Interviewer: What is the target, and where does the binder sit?

Designer: It is the transcriptional activator HlyU from Pseudomonadota, possibly just one domain of it. The binder, a nanobody, sits against an aspartate-rich helix and a neighbouring strand bearing aromatic side chains. All structures and binding effects here are computed predictions rather than laboratory measurements.

Interviewer: The target sequence is: MSQIFPYKGNAVIPQVRSLDNGKFMACFVIHAGRDADGELRYQRKSPTNEFDSEDDAIAYILDFAGDWIDQNPL

The starting nanobody is: QVQLQESGGGLVQPGGSLRLSCAASGFILNDSSMSWVRQAPGEGREWVSYIFNGRDLLYYARSVKGRFTIARDNVKNTLYLLMDSLKSDDTAVYYCARFRKGRIGIDLADHWGQGTQVTVSS

A model of the two together, with the target as the first chain:
Amino acid sequence: MSQIFPYKGNAVIPQVRSLDNGKFMACFVIHAGRDADGELRYQRKSPTNEFDSEDDAIAYILDFAGDWIDQNPL
Amino acid sequence: QVQLQESGGGLVQPGGSLRLSCAASGFILNDSSMSWVRQAPGEGREWVSYIFNGRDLLYYARSVKGRFTIARDNVKNTLYLLMDSLKSDDTAVYYCARFRKGRIGIDLADHWGQGTQVTVSS
């Protein structure tokens, strides 16, 4: 399980997938509860964008998820 | 004009500490995603840390996590990198970088500072 990023009572959990071509896909979930003990609120299973590193994928996820949570408060 | 000016670098012994500053002008720092990036001699650029808009969301490269802290001071419009437990591998020019919303990645910064040299040497 990758790192949990708490934000405004939610947990953002990157689920970055390594591809055979050396690229990464920015899969992730957002759960209610800062320890991810609540309901699933958002899931990206099949992103189309590919990233050159896991760090780039996670940075993209946190930028997106932060905005999503701001627009979808608990 | 957007401008970013780094300072606070220097020569330090292994195990030492430094605080880097990135003074921002021409925009409100808290409205942008920002990063510290470093480049060692003969190497590519390496992400150190991100901070995302005015959010309490932070990300650190695995090589610096637990040793470095990114922070901002919105009154001074300044981004900081607090570096502890410095190692020779941390020797590099350190840059701050700004990103537009949704355009996060090492090649997507729209502004860079001129950099500040950090040298960790016994």

Numbering runs sequentially along each chain, without an antibody scheme. The first step is p.Arg55Tyr, in the binder's CDR2 loop. Arg55 lies against target Tyr7, Gly66 and Asp67, hydrogen-bonds to the Gly66 backbone, and forms salt bridges with Asp67 and Asp70. Would the variant outcompete the starting design?

Designer: No, it is predicted to lose, so the start remains the current lead. No reliable pose emerges, but neutral tyrosine cannot form those salt bridges, which probably explains the loss.

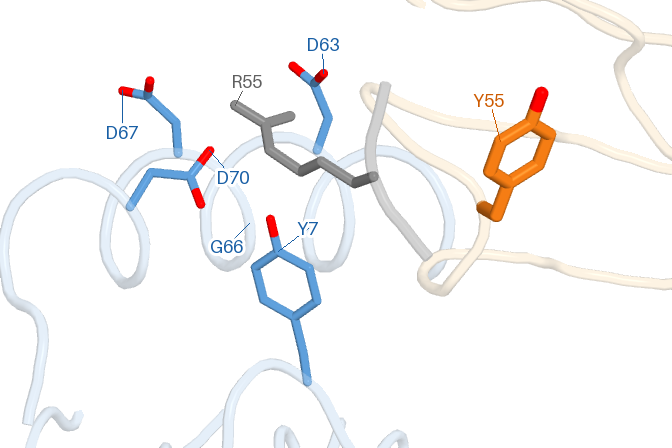
The p.Arg55Tyr substitution overlaid on the earlier pose, with the old side chain gray, the new one orange, and target residues including Tyr7, Asp67 and Asp70 blue. Each close-up shows one of several predicted models, with close polar atoms joined by dashes; a bond that most other predictions lack is treated as absent in the text.

Interviewer: Next, p.Leu57Asp and p.Tyr59Arg come together in CDR2. Leu57 touches target Tyr7 and Leu62, while Tyr59 rests against target Phe5, Asp55, Ile58 and Leu62 and hydrogen-bonds to Asp55. Does the binder become less sticky?

Designer: Yes, far less in the prediction, and its placement is uncertain. Putting charges into a largely hydrophobic patch is probably costly, though this step cannot separate the two substitutions.

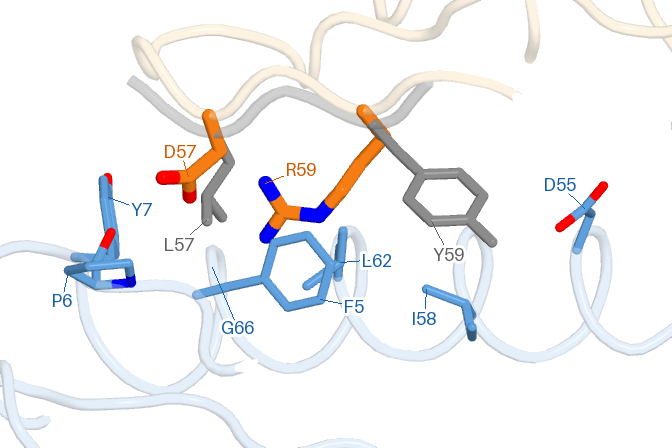
Overlay of p.Leu57Asp and p.Tyr59Arg near target Phe5, Tyr7, Asp55 and Leu62.

Interviewer: In which direction does p.Leu57Gln alone push binding, replacing the leucine beside target Tyr7 and Leu62?

Designer: Sharply downward, as computed, with no dependable pose. Glutamine's polar amide is presumably a poor partner for those nonpolar surfaces.

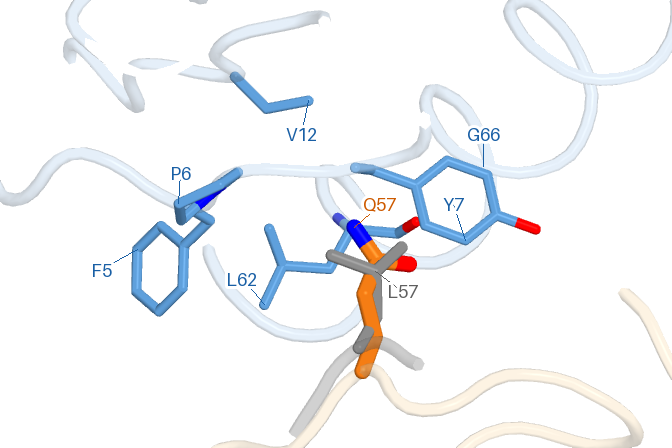
The p.Leu57Gln substitution beside target Phe5, Tyr7 and Leu62.

Interviewer: With p.Arg55Val, a small branched residue replaces the arginine that pairs with target Asp67 and Asp70. A gain or a loss?

Designer: A large predicted loss. The new contacts are unclear, but valine lacks both charge and reach, so it probably forfeits packing as well as the salt bridges.

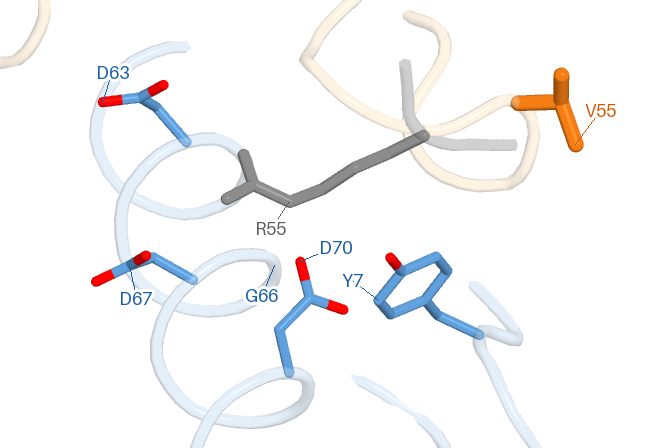
Overlay of p.Arg55Val near target Tyr7, Asp67 and Asp70.

Interviewer: How does p.Leu57Val alter the interaction? It keeps a hydrophobic residue where leucine meets target Tyr7 and Leu62.

Designer: The modelled interaction is greatly diminished, and the binder cannot be placed reliably. Hydrophobicity alone seems insufficient: valine is shorter and branches closer to the backbone, so it may fall short of the target.

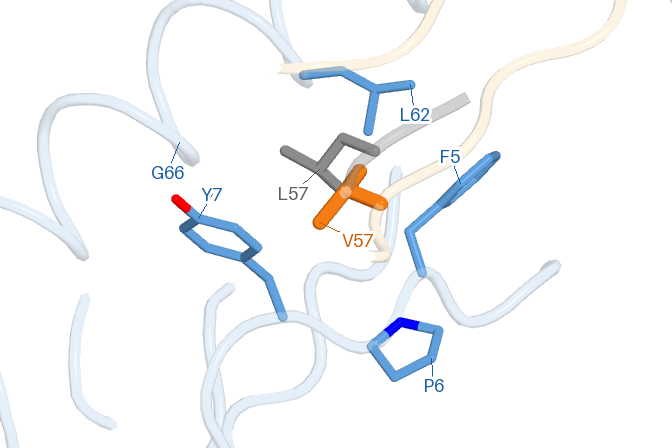
The p.Leu57Val substitution with target Tyr7 and Leu62.

Interviewer: Then p.Tyr59Ala removes the ring lying against target Phe5, Ile58 and Leu62, along with the hydroxyl. Would it bind less well than the current lead?

Designer: Yes, it is expected to bind less well. There is no trustworthy pose, but a methyl group is unlikely to replace the ring's packing or the hydrogen bond to target Asp55.

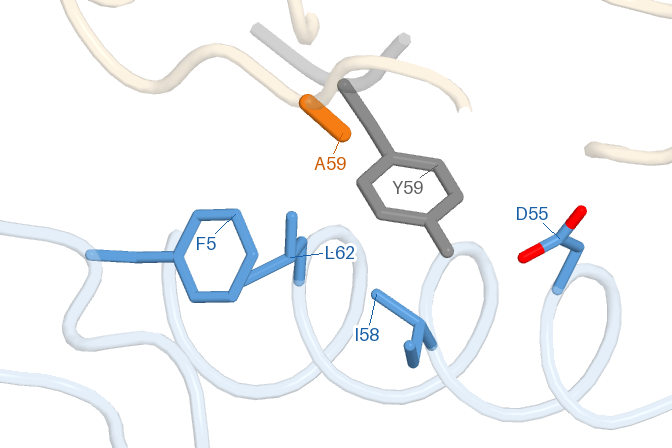
The p.Tyr59Ala substitution among target Phe5, Asp55, Ile58 and Leu62.

Interviewer: And p.Tyr59Gly takes the whole side chain out of that same patch. Would it outcompete the current lead?

Designer: No, it is predicted to lose heavily, with its position unresolved. Beyond the missing contacts, glycine may loosen the backbone, which could explain why it fares worse than alanine.

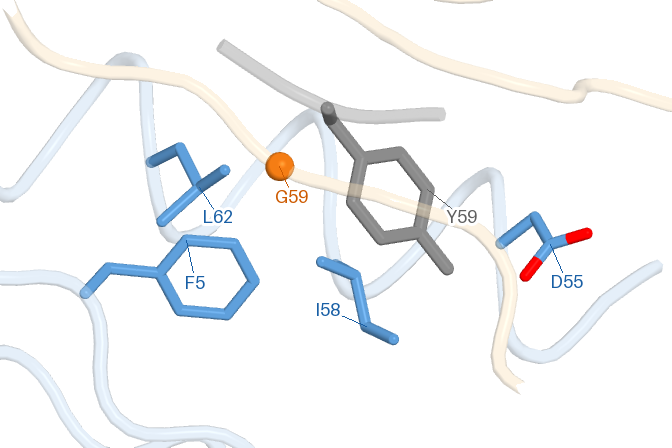
The p.Tyr59Gly substitution among target Phe5, Asp55, Ile58 and Leu62.

Interviewer: In the binder's CDR3 loop, Ile104 touches target Ala59 and Asp63. Does p.Ile104Lys weaken the binder's grip?

Designer: Yes, the computed grip is weaker, and no clear pose results. Lysine might seem suited to an acidic helix, but this spot apparently favors nonpolar packing.

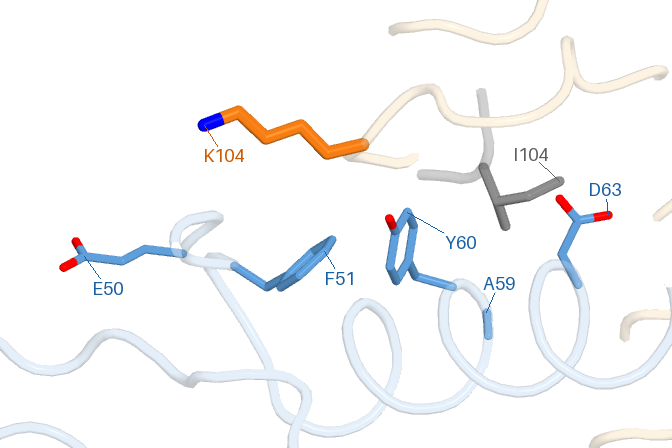
Overlay of p.Ile104Lys near target Ala59, Tyr60 and Asp63.

Interviewer: Also in CDR3, p.Lys101Asn comes with p.Gly102Tyr. Lys101 forms a salt bridge with target Asp67, and the Gly102 backbone hydrogen-bonds to target Asp63. Which way does binding move?

Designer: Steeply downward in the prediction, leaving the contacts uncertain. Asparagine removes the charge, and tyrosine may crowd a close backbone approach. Either or both could be responsible.

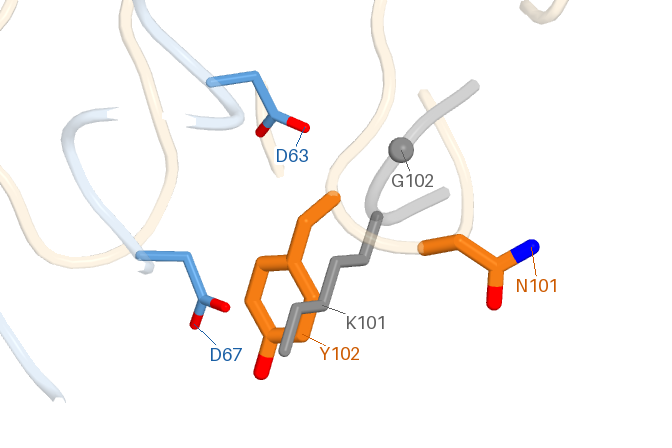
Overlay of p.Lys101Asn and p.Gly102Tyr near target Asp63 and Asp67.

Interviewer: Would p.Tyr59Ile be a gain or a loss, given the tyrosine's contacts with target Phe5, Asp55, Ile58 and Leu62?

Designer: A predicted loss, without a settled pose. Isoleucine offers hydrophobic bulk, but the site probably prefers a flat ring that also carries a hydrogen-bond donor.

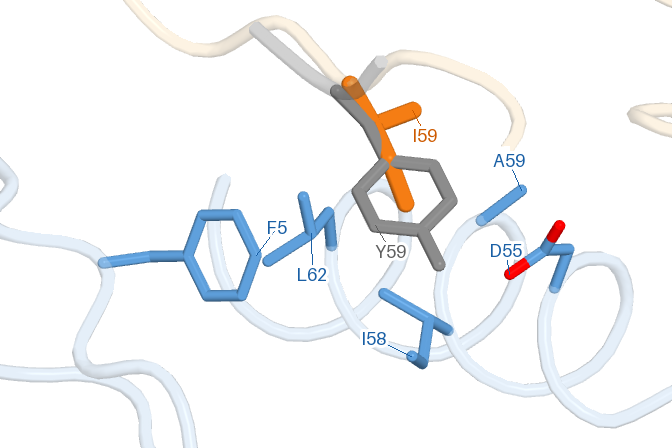
The p.Tyr59Ile substitution beside target Phe5, Asp55, Ile58 and Leu62.

Interviewer: With p.Arg55Lys, lysine replaces the arginine that bonds to target Asp67, Asp70 and the Gly66 backbone. How does the interaction change?

Designer: The computed interaction is enhanced, and this variant becomes the current lead. Lys55 keeps both salt bridges and still lies against target Tyr7, Gly66 and Asp67, though the backbone hydrogen bond disappears. Retaining charge and reach probably makes it acceptable, but the contacts do not explain why it does better.

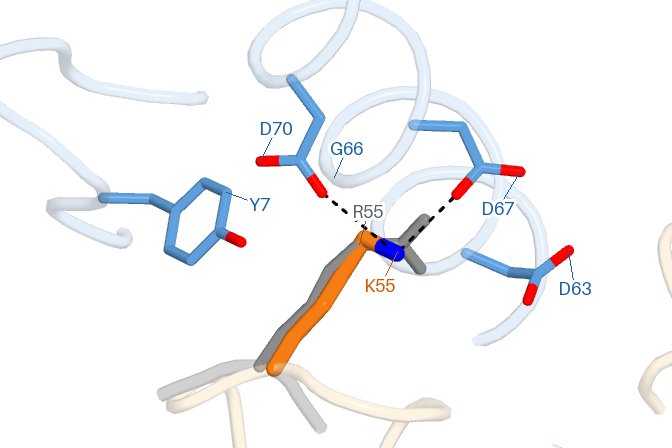
The p.Arg55Lys substitution with target Tyr7, Gly66, Asp67 and Asp70.

Interviewer: On that background come p.Phe52His and p.Leu57Ile. Phe52, in CDR2, touches target Ala59, Leu62 and Asp63, and Leu57 meets target Tyr7 and Leu62. Would this variant bind less well?

Designer: Yes, less well, as modelled. Ile57 keeps leucine's partners, but His52 touches only Asp63. Binder Ser33 and Trp47 lose hydrogen bonds to target Asp63 and Asp55 respectively, and binder Tyr50 loses contact with target Ala59. That suggests a shifted fit, which cannot be assigned to either substitution alone.

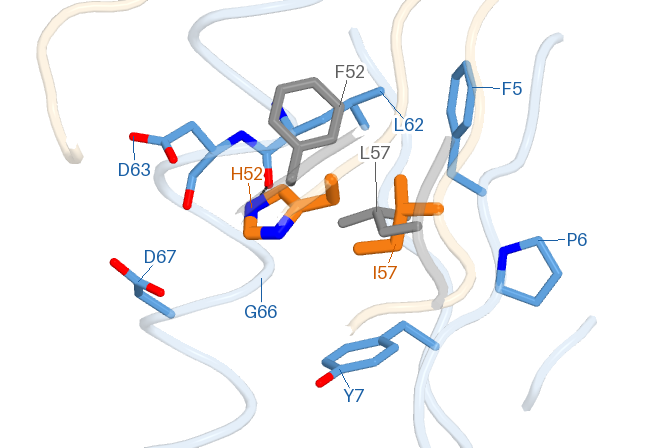
The p.Phe52His and p.Leu57Ile substitutions near target Tyr7, Leu62 and Asp63.

Interviewer: Now p.Ile104Lys is applied with Lys55 in place, again replacing the isoleucine against target Ala59 and Asp63. Would it outcompete the current lead?

Designer: No, it is predicted to lose by a wide margin. Lys104 finds no lasting partner, and binder Gly102 loses its backbone hydrogen bond to target Asp63. Isoleucine may therefore help hold this loop against the helix.

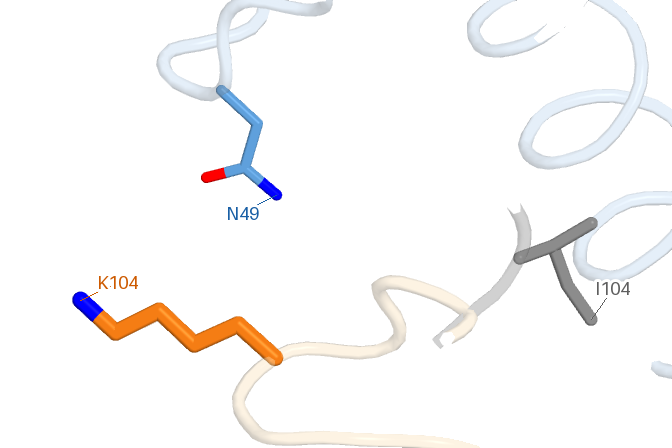
The p.Ile104Lys substitution with target Asn49, the earlier binder overlaid on the new pose.

Interviewer: Binder Lys55 touches target Tyr7 and pairs with Asp67 and Asp70. Does p.Lys55Thr make the binder less sticky?

Designer: Yes, much less, by prediction, and no convincing pose appears. Like valine, threonine is short and uncharged, supporting the idea that this position needs a positive charge on a long chain.

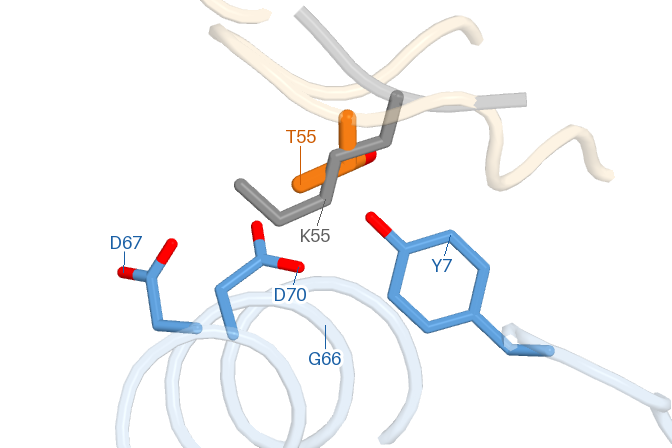
The p.Lys55Thr substitution beside target Tyr7, Asp67 and Asp70.

Interviewer: In which direction does p.Phe52Leu push binding? It replaces the ring against target Ala59, Leu62 and Asp63.

Designer: Downward, as computed. Leu52 keeps Leu62 and Asp63 but loses Ala59. Binder Trp47 switches its hydrogen bond from target Asp55 to Asp56, and binder Tyr50 gains hydrogen bonds to the target backbone at Ile58 and Ala59. However, binder Ser33 loses its bond to target Asp63, and Lys55 its packing against target Asp67. The losses apparently outweigh the gains.

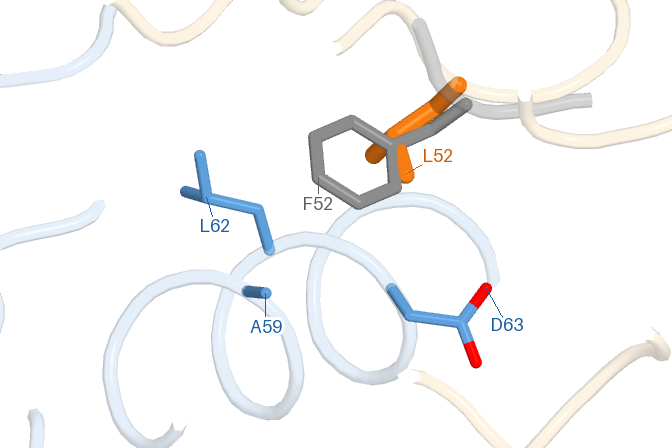
The p.Phe52Leu substitution with target Ala59, Leu62 and Asp63.

Interviewer: Next, p.Phe52Ala trims that same ring to a methyl group, while p.Leu58Ile changes a CDR2 residue that only grazes target Phe5 and Leu62. A gain or a loss?

Designer: A predicted gain, and both substitutions join the current lead. Ala52 makes no persistent contact, and Ile58 still only brushes the same residues. Trp47, in the binder's framework, now rests against target Asp56 and Ala59 and hydrogen-bonds to Asp56 instead of Asp55, while binder Leu57 and Tyr59 lose contact with target Leu62. The binder may settle differently on the helix, but neither substitution can take the credit alone.

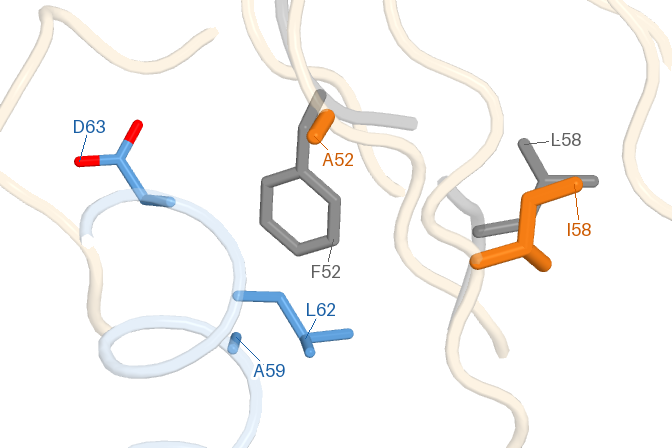
The p.Phe52Ala and p.Leu58Ile substitutions with target Ala59, Leu62 and Asp63.

Interviewer: Asn53, in CDR2, makes only glancing contact with target Asp63 and Asp67. How does p.Asn53Ser alter the interaction?

Designer: It leaves the modelled interaction about the same and is not carried forward. Ser53 has no consistent target contact, so this side chain probably contributes little.

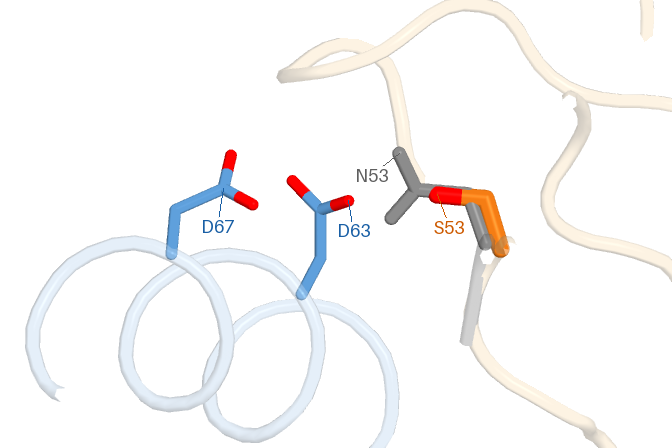
The p.Asn53Ser substitution near target Asp63 and Asp67.

Interviewer: Binder Leu57 now leans only on target Tyr7. Would p.Leu57Asn bind less well than the current lead?

Designer: Yes, it is expected to bind far less well, with no reliable placement. Asparagine is close to leucine in size, so its polarity is the likely problem.

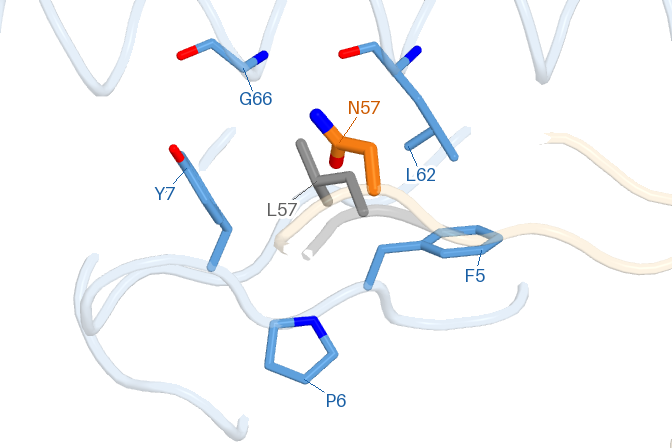
Overlay of p.Leu57Asn near target Tyr7 and Leu62.

Interviewer: Which design comes out best overall?

Designer: The one carrying p.Phe52Ala, p.Arg55Lys and p.Leu58Ile. It is predicted to bind far better than the start, with moderate confidence in its modelled interface. Its sequence is: QVQLQESGGGLVQPGGSLRLSCAASGFILNDSSMSWVRQAPGEGREWVSYIANGKDLIYYARSVKGRFTIARDNVKNTLYLLMDSLKSDDTAVYYCARFRKGRIGIDLADHWGQGTQVTVSS

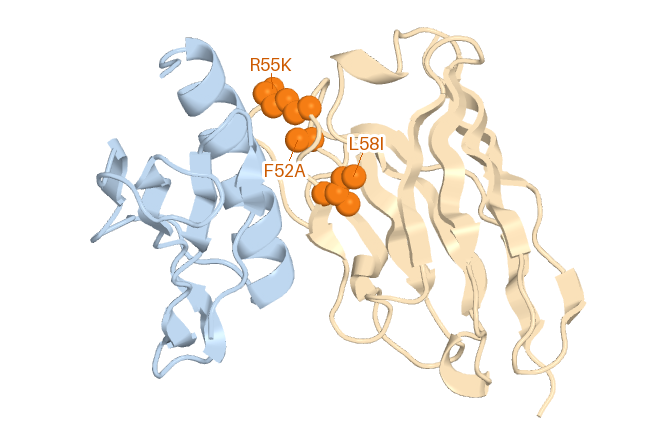
The whole final complex, with the target pale blue, the binder pale orange, and side chains that differ from the start as orange spheres.

Interviewer: What does this target want from a binder?

Designer: The predictions favor well-placed positive charges alongside closely fitted hydrophobic side chains. In CDR2, that means a long cation at 55, preferably lysine, to reach target Asp67 and Asp70. It means leucine at 57 against target Tyr7, and tyrosine at 59 to cover target Phe5 and Ile58 while hydrogen-bonding to Asp55. Binder Ala52 and Ile58 are favored as a pair.

In CDR3, they favor keeping Lys101 for target Asp67 and Gly102 for target Asp63, though those two are only changed together, and Ile104 against target Ala59, Tyr60 and Asp63. Binder Trp47, Tyr50 and the Ile106 backbone also meet the helix, and binder Asp107 sits near the like-charged target Asp52, but no step tests those positions.

They argue against short or neutral residues at binder position 55, polar or shorter ones at 57, and removing the ring at 59. They also disfavor lysine at 104: even on this acidic target, a positive charge seems useful only where it can reach a partner without displacing good packing.